Nanobody replacements at the surface of a RelE/ParE family toxin

The starting design was a 125-residue nanobody directed at a bacterial type II toxin-antitoxin system toxin of the RelE/ParE family.

Target sequence: MPKLEFTNAALRDYKKLASAMIDRINRSIDGLETNPLPPGHRKFTAEETLYRVRVGDYRIIYDYHDGSDTLTVTRIRHRREVYR

Starting nanobody: QVQLVESGGGSVQAGGSLRLSCAASGSTSRIKAIGWFRQAPGKEREGVAALQIIFEKTYYADSVKGRFTVSLDNAKNTVYLQMNSLKPEDTALYYCAAALSFYFTWDKPGDYDYWGQGTQVTVSA

A model of the two together, with the target as the first chain:
Amino acid sequence: MPKLEFTNAALRDYKKLASAMIDRINRSIDGLETNPLPPGHRKFTAEETLYRVRVGDYRIIYDYHDGSDTLTVTRIRHRREVYR
Amino acid sequence: QVQLVESGGGSVQAGGSLRLSCAASGSTSRIKAIGWFRQAPGKEREGVAALQIIFEKTYYADSVKGRFTVSLDNAKNTVYLQMNSLKPEDTALYYCAAALSFYFTWDKPGDYDYWGQGTQVTVSA
């Protein structure tokens, strides 16, 4: 079970979450600690270690190398902002 | 494998202050939140305050807002409850509790995974 880490950008993104989404985001983060590659994960780029999972209109973007001791949440972004 | 030990309880006159400490040991890196609860004789245990550690979110019961402050000392793995302007109604056994999930209801005892043994706070008129 990897140690969860958060970039400063992810911490700022979390503080901006709509109150209605906080519980769902928290449940998804708990799930990543247990299973870093859950159903519905997708590679965010061609690179092997950057992934995303969908939570409603948001994406949790994280860096994880399979079998790693660490999972780093890098962004929690609204889907409209992910491709900007 | 988390142990929690409260300290700082005691007797004080109304209007006084106390600072409670919740020292955590064991697998402390897994703790996502610390909550403070209290129970007076014949009453249900009620949420007082809580701190979500990583995101630094704080929660307070309406009855203590403006008087109580929760804070963290990471170096000591200790959460504090600063209690100011104490009232006789604050008299209770105070517990700290640890949640291992980011998803939790801050004032629901059942969402906490580990509990301390409690420290008594008595506020005389």

All structures were generated by modelling, and the effects on binding were computed from them rather than measured. Numbering runs sequentially along each chain, with no antibody scheme, and residues belong to the nanobody unless identified as the target's.

All three binding loops met the target. In CDR3, F102 lay against target strand residues L4 and F6 and target helix residues N26, I29 and D30, with backbone hydrogen bonds to that helix at N26 and D30. Y103 rested on target D23, N26 and R27, and its backbone also bonded to target D30. In CDR2, I54 touched target F6, while F55 sat against target F6, L11 and Y14. In CDR1, K32 formed a salt bridge with target E33. Each mutant was built on and compared with the template, meaning the best design up to that point.

1. S101Y + F102G was predicted to be severely damaging. S101 had only grazed target D30, but F102 had spanned strand and helix, and glycine left no side chain to fill that space. The mutant could not be placed reliably on the target. Loss of the ring was a likely cause, although the bulkier residue at 101 may have contributed.

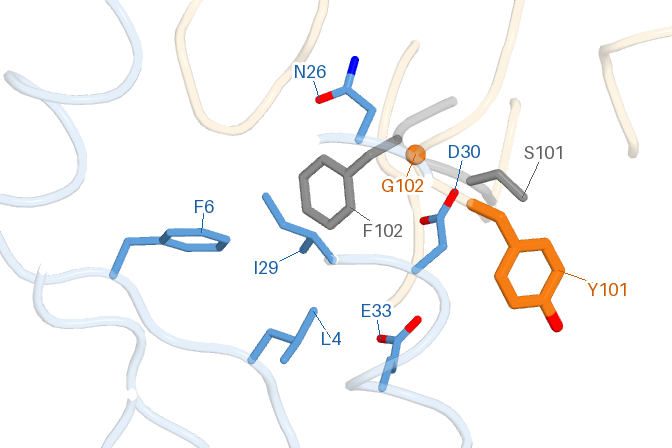
F102G and S101Y are overlaid on the template's pose, with old side chains in gray, new ones in orange and target L4, F6, N26, I29, D30 and E33 in blue. In every panel, a dashed line is a polar contact in that particular model; the text counts only contacts that most of the models share.

2. With I54V + F55L + Y103S, predicted binding was weaker. All three replacements shrank contacting side chains, two beside target F6 and one along the helix bearing target R27. Reduced surface coverage was a plausible explanation, but the modelled pose was too uncertain to reveal new contacts.

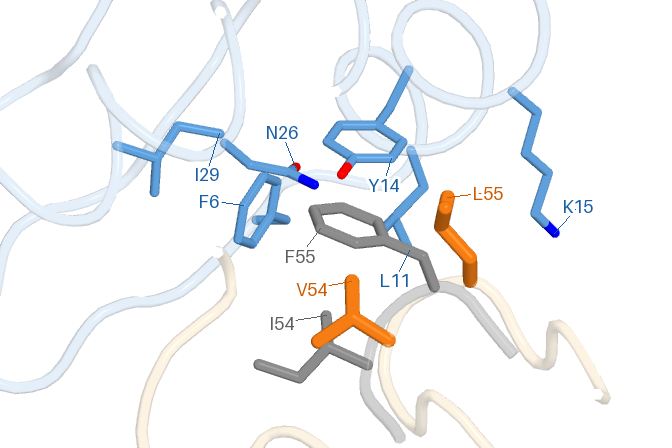
F55L and I54V are shown with target F6, L11, Y14, K15, N26 and I29.

3. I54S + F55P made predicted binding much weaker. The original pair had covered the hydrophobic patch around target F6, and no dependable pose emerged without them. Serine offers little nonpolar surface, and proline restricts the backbone, so both packing and loop shape may have suffered.

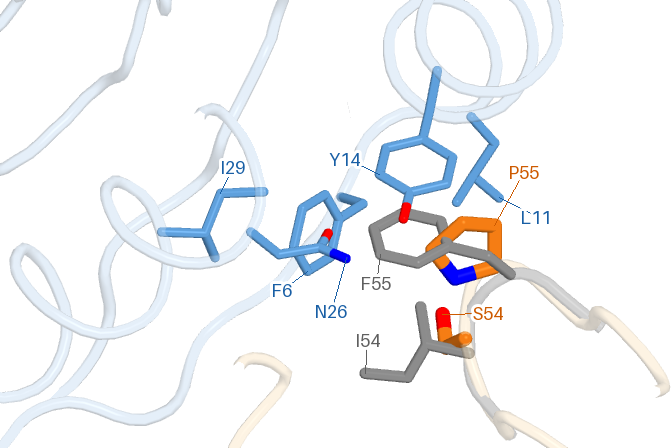
F55P and I54S are overlaid on the template's pose near target F6, L11 and Y14.

4. S101R was predicted to be advantageous. Where serine had scarcely reached target D30, arginine packed against it, and Y103 gained a hydrogen bond to target R27. A long, positively charged side chain probably suited this acidic spot, although no salt bridge was identified between the two. This mutant became the template.

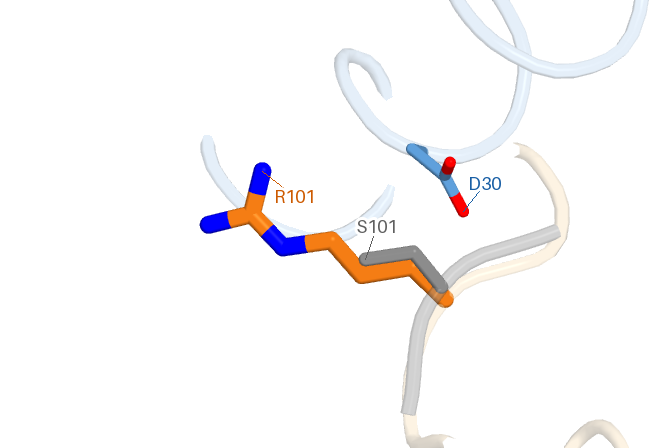
S101R is shown beside target D30.

5. For Q52H + Y103T, predicted binding was far weaker. Q52 had brushed target Y14 and N26, whereas histidine made no consistent contact. T103 still touched target R27 and hydrogen-bonded to its backbone and to target D30, but the tyrosine's packing on target D23 and N26 was gone. Elsewhere, R30 gained a hydrogen bond to the backbone of target M1. The new polar contacts apparently could not make up for a broad ring, though histidine may have shared the blame.

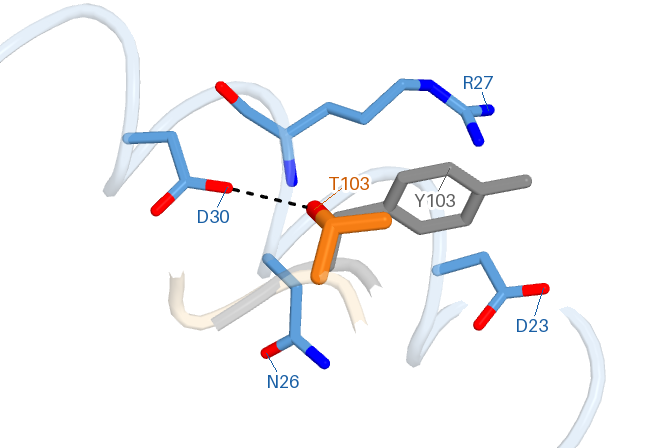
Y103T is shown with target D23, N26, R27 and D30.

6. F55M was predicted to be damaging. Methionine reached the same target residues as phenylalanine, F6, L11 and Y14, but F102 lost its packing on target D30. A flexible chain probably filled this partly aromatic patch less well than a flat, rigid ring. Keeping the same neighbours did not guarantee the same fit.

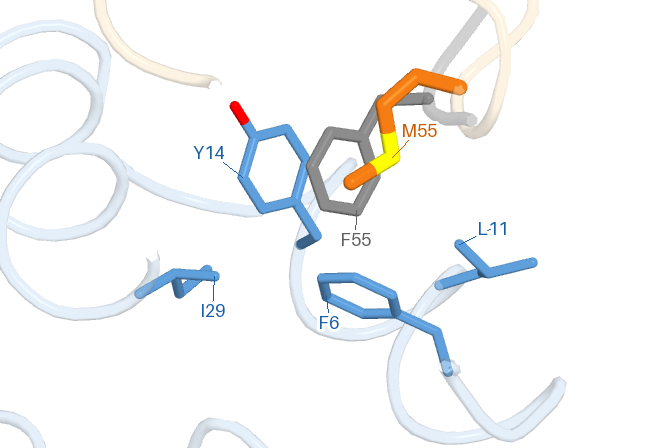
F55M is shown among target F6, L11, Y14 and I29.

7. F55Y gave much weaker predicted binding. Tyrosine kept contact with target Y14 and picked up target K15, but left target F6 and L11, while F102 again stopped packing on target D30. The only chemical addition was a hydroxyl. Burying that group without a hydrogen-bond partner is costly, which may explain why the ring gave up its hydrophobic seat.

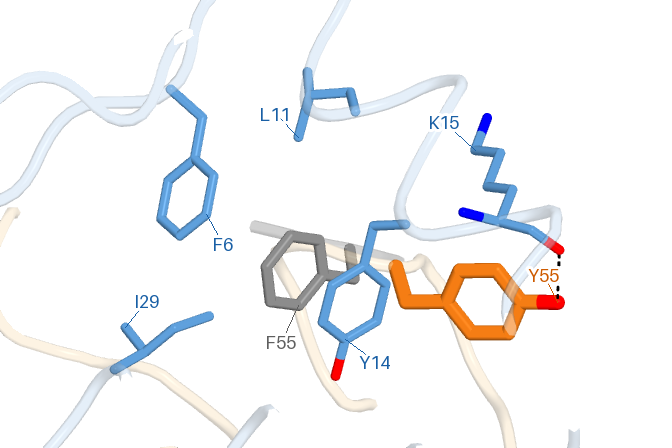
F55Y is shown with target F6, L11, Y14, K15 and I29.

8. With I54T + T105S + W106F, predicted binding was stronger. Threonine touched target F6 as isoleucine had, and positions 105 and 106 had no persistent target contact before or after. R30 gained a salt bridge with target E33, perhaps through a small adjustment of the loops. No single replacement could be credited, and all three entered the template.

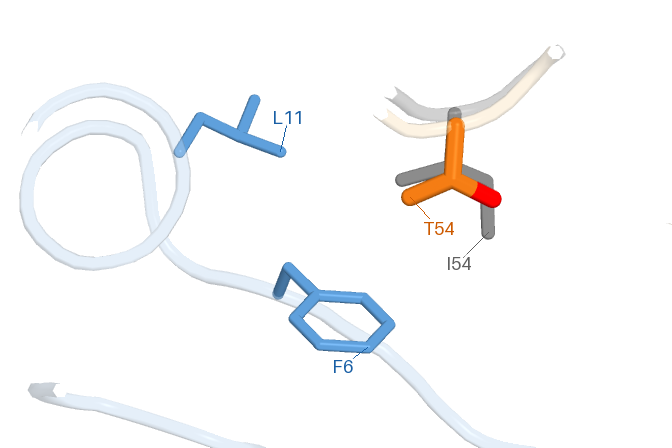
I54T is shown beside target F6 and L11.

9. F55I was predicted to be highly damaging. Isoleucine still met target F6, L11 and Y14, but contacts changed in CDR3. R101 and F102 both lost their packing on target D30, and F102 lost its backbone hydrogen bond to target N26 while gaining contact with target Y14. The shorter, branched side chain may have let F102 slip toward the CDR2 patch, suggesting that the two phenylalanines worked together.

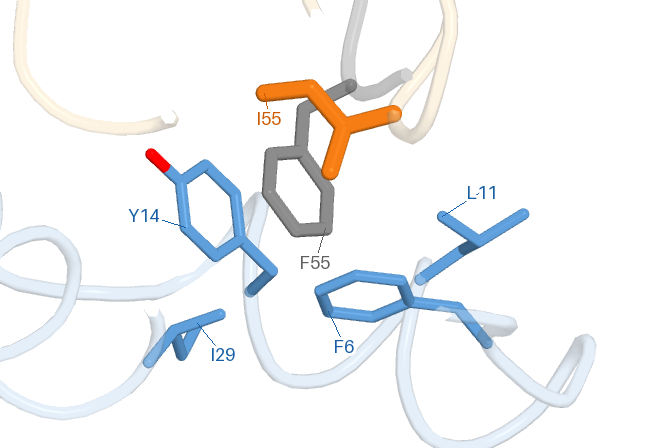
F55I is shown among target F6, L11, Y14 and I29.

10. Q52L + D113N was predicted to be advantageous. In this template Q52 had no lasting target contact, and leucine only skimmed target Y14 and N26. Position 113 made no stable contact in either form, and the salt bridge from R30 to target E33 disappeared. These contacts did not explain the gain, though they suggested that this bridge was dispensable. Both replacements were carried forward.

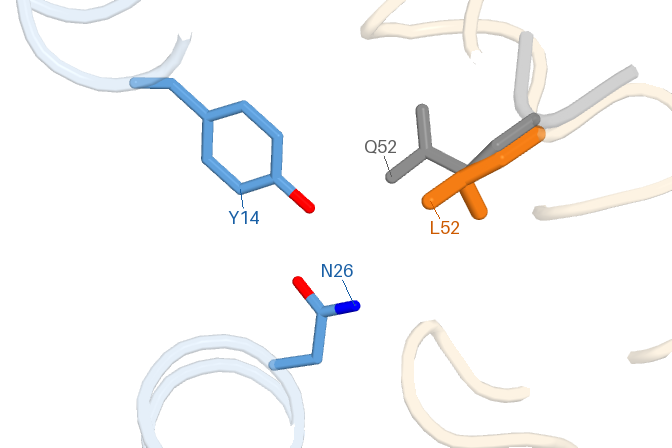
Q52L is shown with target Y14 and N26.

11. L52I + R101E left predicted binding far weaker. L52 had touched the target only lightly, while R101 had leaned on target D30. No trustworthy pose was obtained for the mutant. Glutamate would put a negative charge beside that aspartate, making repulsion a reasonable inference, but its effect was not separated from that of isoleucine.

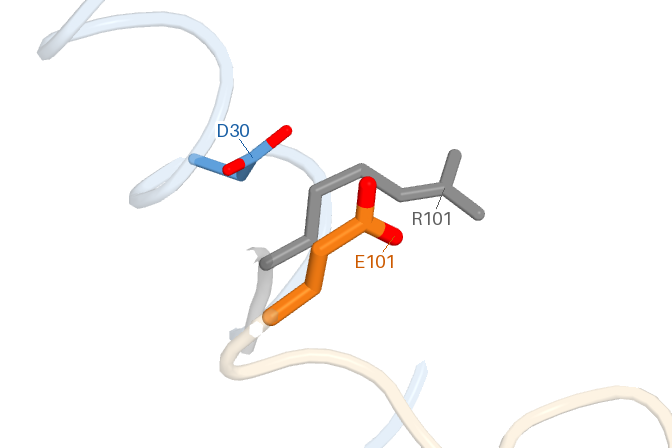
R101E is shown beside target D30.

12. L100G + R101Y + F102V was predicted to be severely damaging. L100 had made glancing contact with target E33, R101 had rested on target D30, and F102 had filled the centre of the site. The mutant's position was uncertain. Valine probably could not span the space occupied by the ring, and glycine may also have loosened the loop.

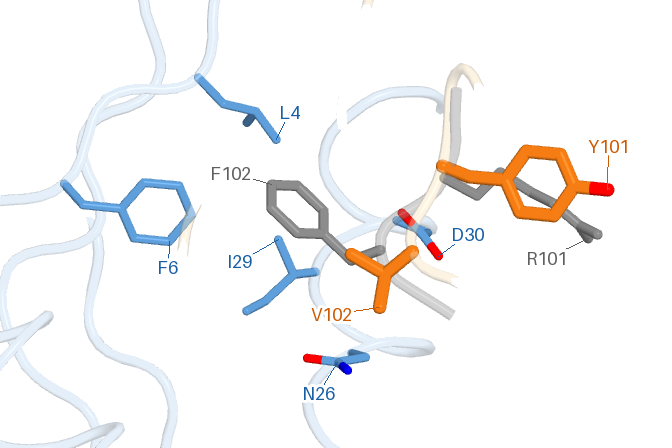
F102V and R101Y are overlaid on the template's pose near target L4, F6, N26, I29 and D30.

13. For F55M + R101P, predicted binding was much weaker. The old side chains had engaged the patch around target F6 and the helix at target D30, and the new ones could not be located with confidence. Methionine had already been unfavorable alone. Proline may have added to the cost by removing the charge and constraining the backbone just before the hydrogen bonds made by F102 and Y103.

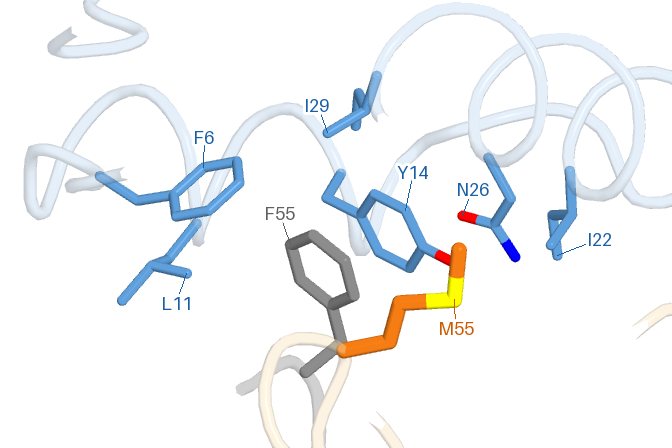
F55M is overlaid on the template's pose near target F6, L11, Y14, I22, N26 and I29.

14. F55S + F102I + Y103S was predicted to be very damaging. It removed the three rings that had covered the target from L4 and F6 across to D23 and R27, and modelling found no convincing arrangement for what remained. Two serines and an isoleucine presumably offered too little packing surface, though their separate costs were unknown.

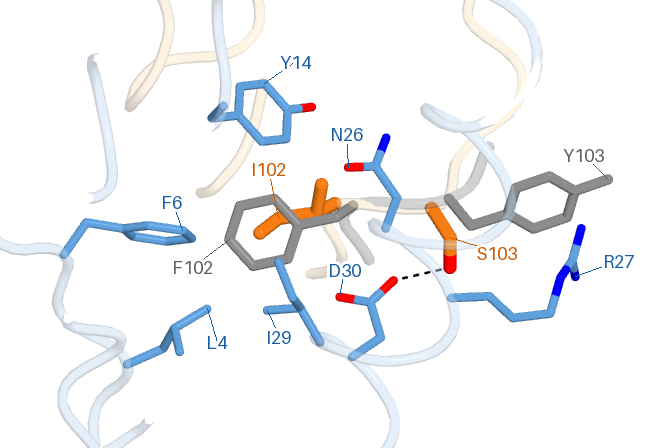
F102I and Y103S are shown with target L4, F6, Y14, N26, R27, I29 and D30.

15. F55M + R101N + F102Y produced far weaker predicted binding. With no reliable pose, any explanation rested on the old contacts. Tyrosine would bring a hydroxyl toward nonpolar target L4, F6 and I29, while asparagine lacked arginine's reach and charge near target D30. Since the unfavorable methionine was also present, this was not a clean test of either.

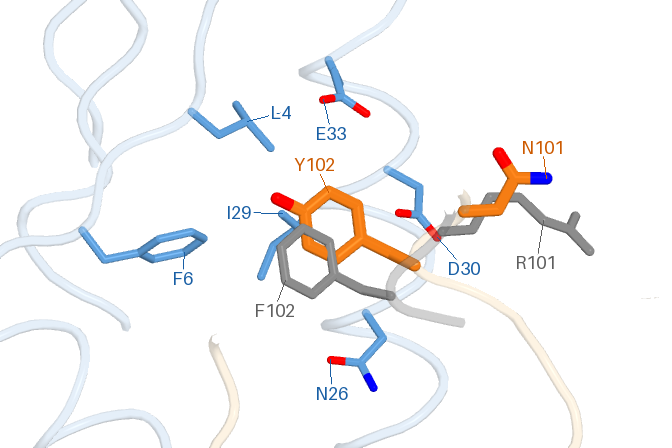
F102Y and R101N are overlaid on the template's pose near target L4, F6, N26, I29, D30 and E33.

16. T54I + T58P was predicted to be tolerated, with essentially no change. The restored isoleucine touched target F6 just as threonine had, and neither residue at 58 engaged the target consistently. Position 54 thus seemed to accept either branched side chain, a further reason not to credit threonine alone for mutant 8. The template was retained.

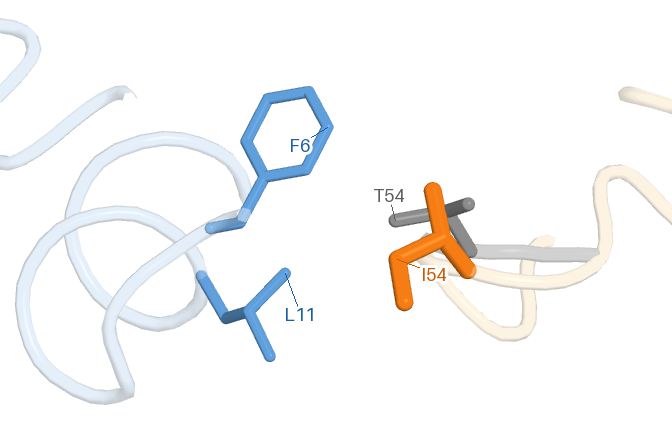
T54I is shown beside target F6 and L11.

17. K32R left predicted binding about the same. Arginine preserved the salt bridge that lysine had made with target E33, suggesting that either positive group could serve there. Lysine stayed in the template.

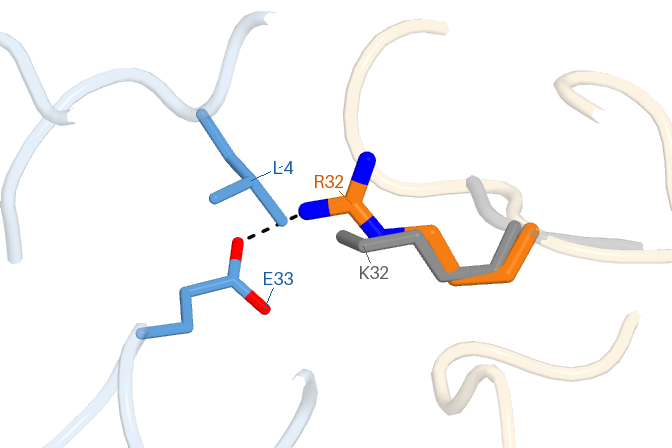
K32R is shown with target L4 and E33.

18. A33V + K57R + K108N was predicted to be tolerated, without clear gain or loss. K57 had hardly reached target I22, whereas arginine lay against target Y14 and I22. Positions 33 and 108 made no sustained target contact either way. R30 gained packing on target M1 and a salt bridge with target E33, and F55 reached target I29. Why these additions brought no benefit was not evident from the contacts, and the replacements were not kept.

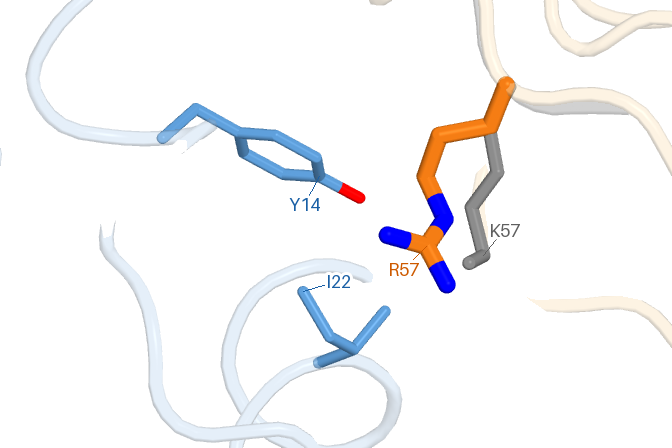
K57R is shown with target Y14 and I22.

The best design overall was mutant 10, which carried Q52L + I54T + S101R + T105S + W106F + D113N relative to the start. Its predicted binding was much stronger than that of the starting design, and its interface was modelled with confidence.

Final nanobody: QVQLVESGGGSVQAGGSLRLSCAASGSTSRIKAIGWFRQAPGKEREGVAALLITFEKTYYADSVKGRFTVSLDNAKNTVYLQMNSLKPEDTALYYCAAALRFYFSFDKPGDYNYWGQGTQVTVSA

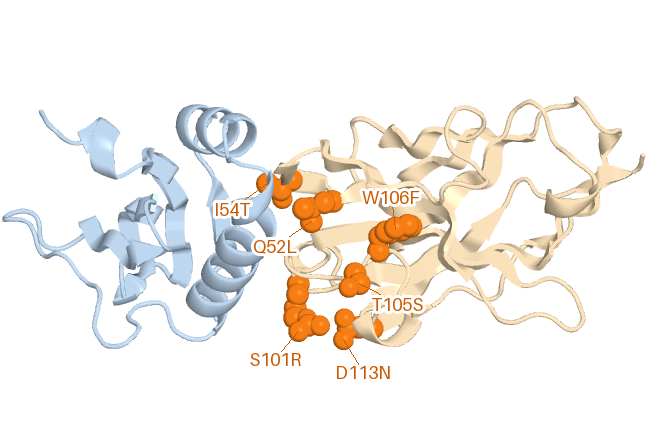
The final complex is shown with the target in pale blue, the nanobody in pale orange and side chains that differ from the start as orange spheres.

Against this target, the predictions favored an aromatic core at positions 55, 102 and 103. The evidence was clearest at 55, where phenylalanine on target F6, L11 and Y14 outperformed methionine, isoleucine and tyrosine in single replacements. F102 covered target L4, F6, N26, I29 and D30, and Y103 lay along target D23, N26 and R27, with backbone hydrogen bonds tying both to the helix. Every mutant that altered either had weaker predicted binding, although each carried other replacements too.

Around that core, the predictions favored positive side chains facing the target's acids: arginine at 101 beside target D30, and lysine or arginine at 32 opposite target E33. Threonine or isoleucine appeared suitable at 54, next to target F6. L52, S105, F106 and N113 arrived in favorable combinations, but their individual roles remained unresolved. The predictions argued against shrinking the three rings or adding a hydroxyl at 55 and, less directly, against a hydroxyl at 102, an acid at 101, or proline at 55 or 101. They favored keeping the fit of the aromatic core over collecting extra contacts at its edge.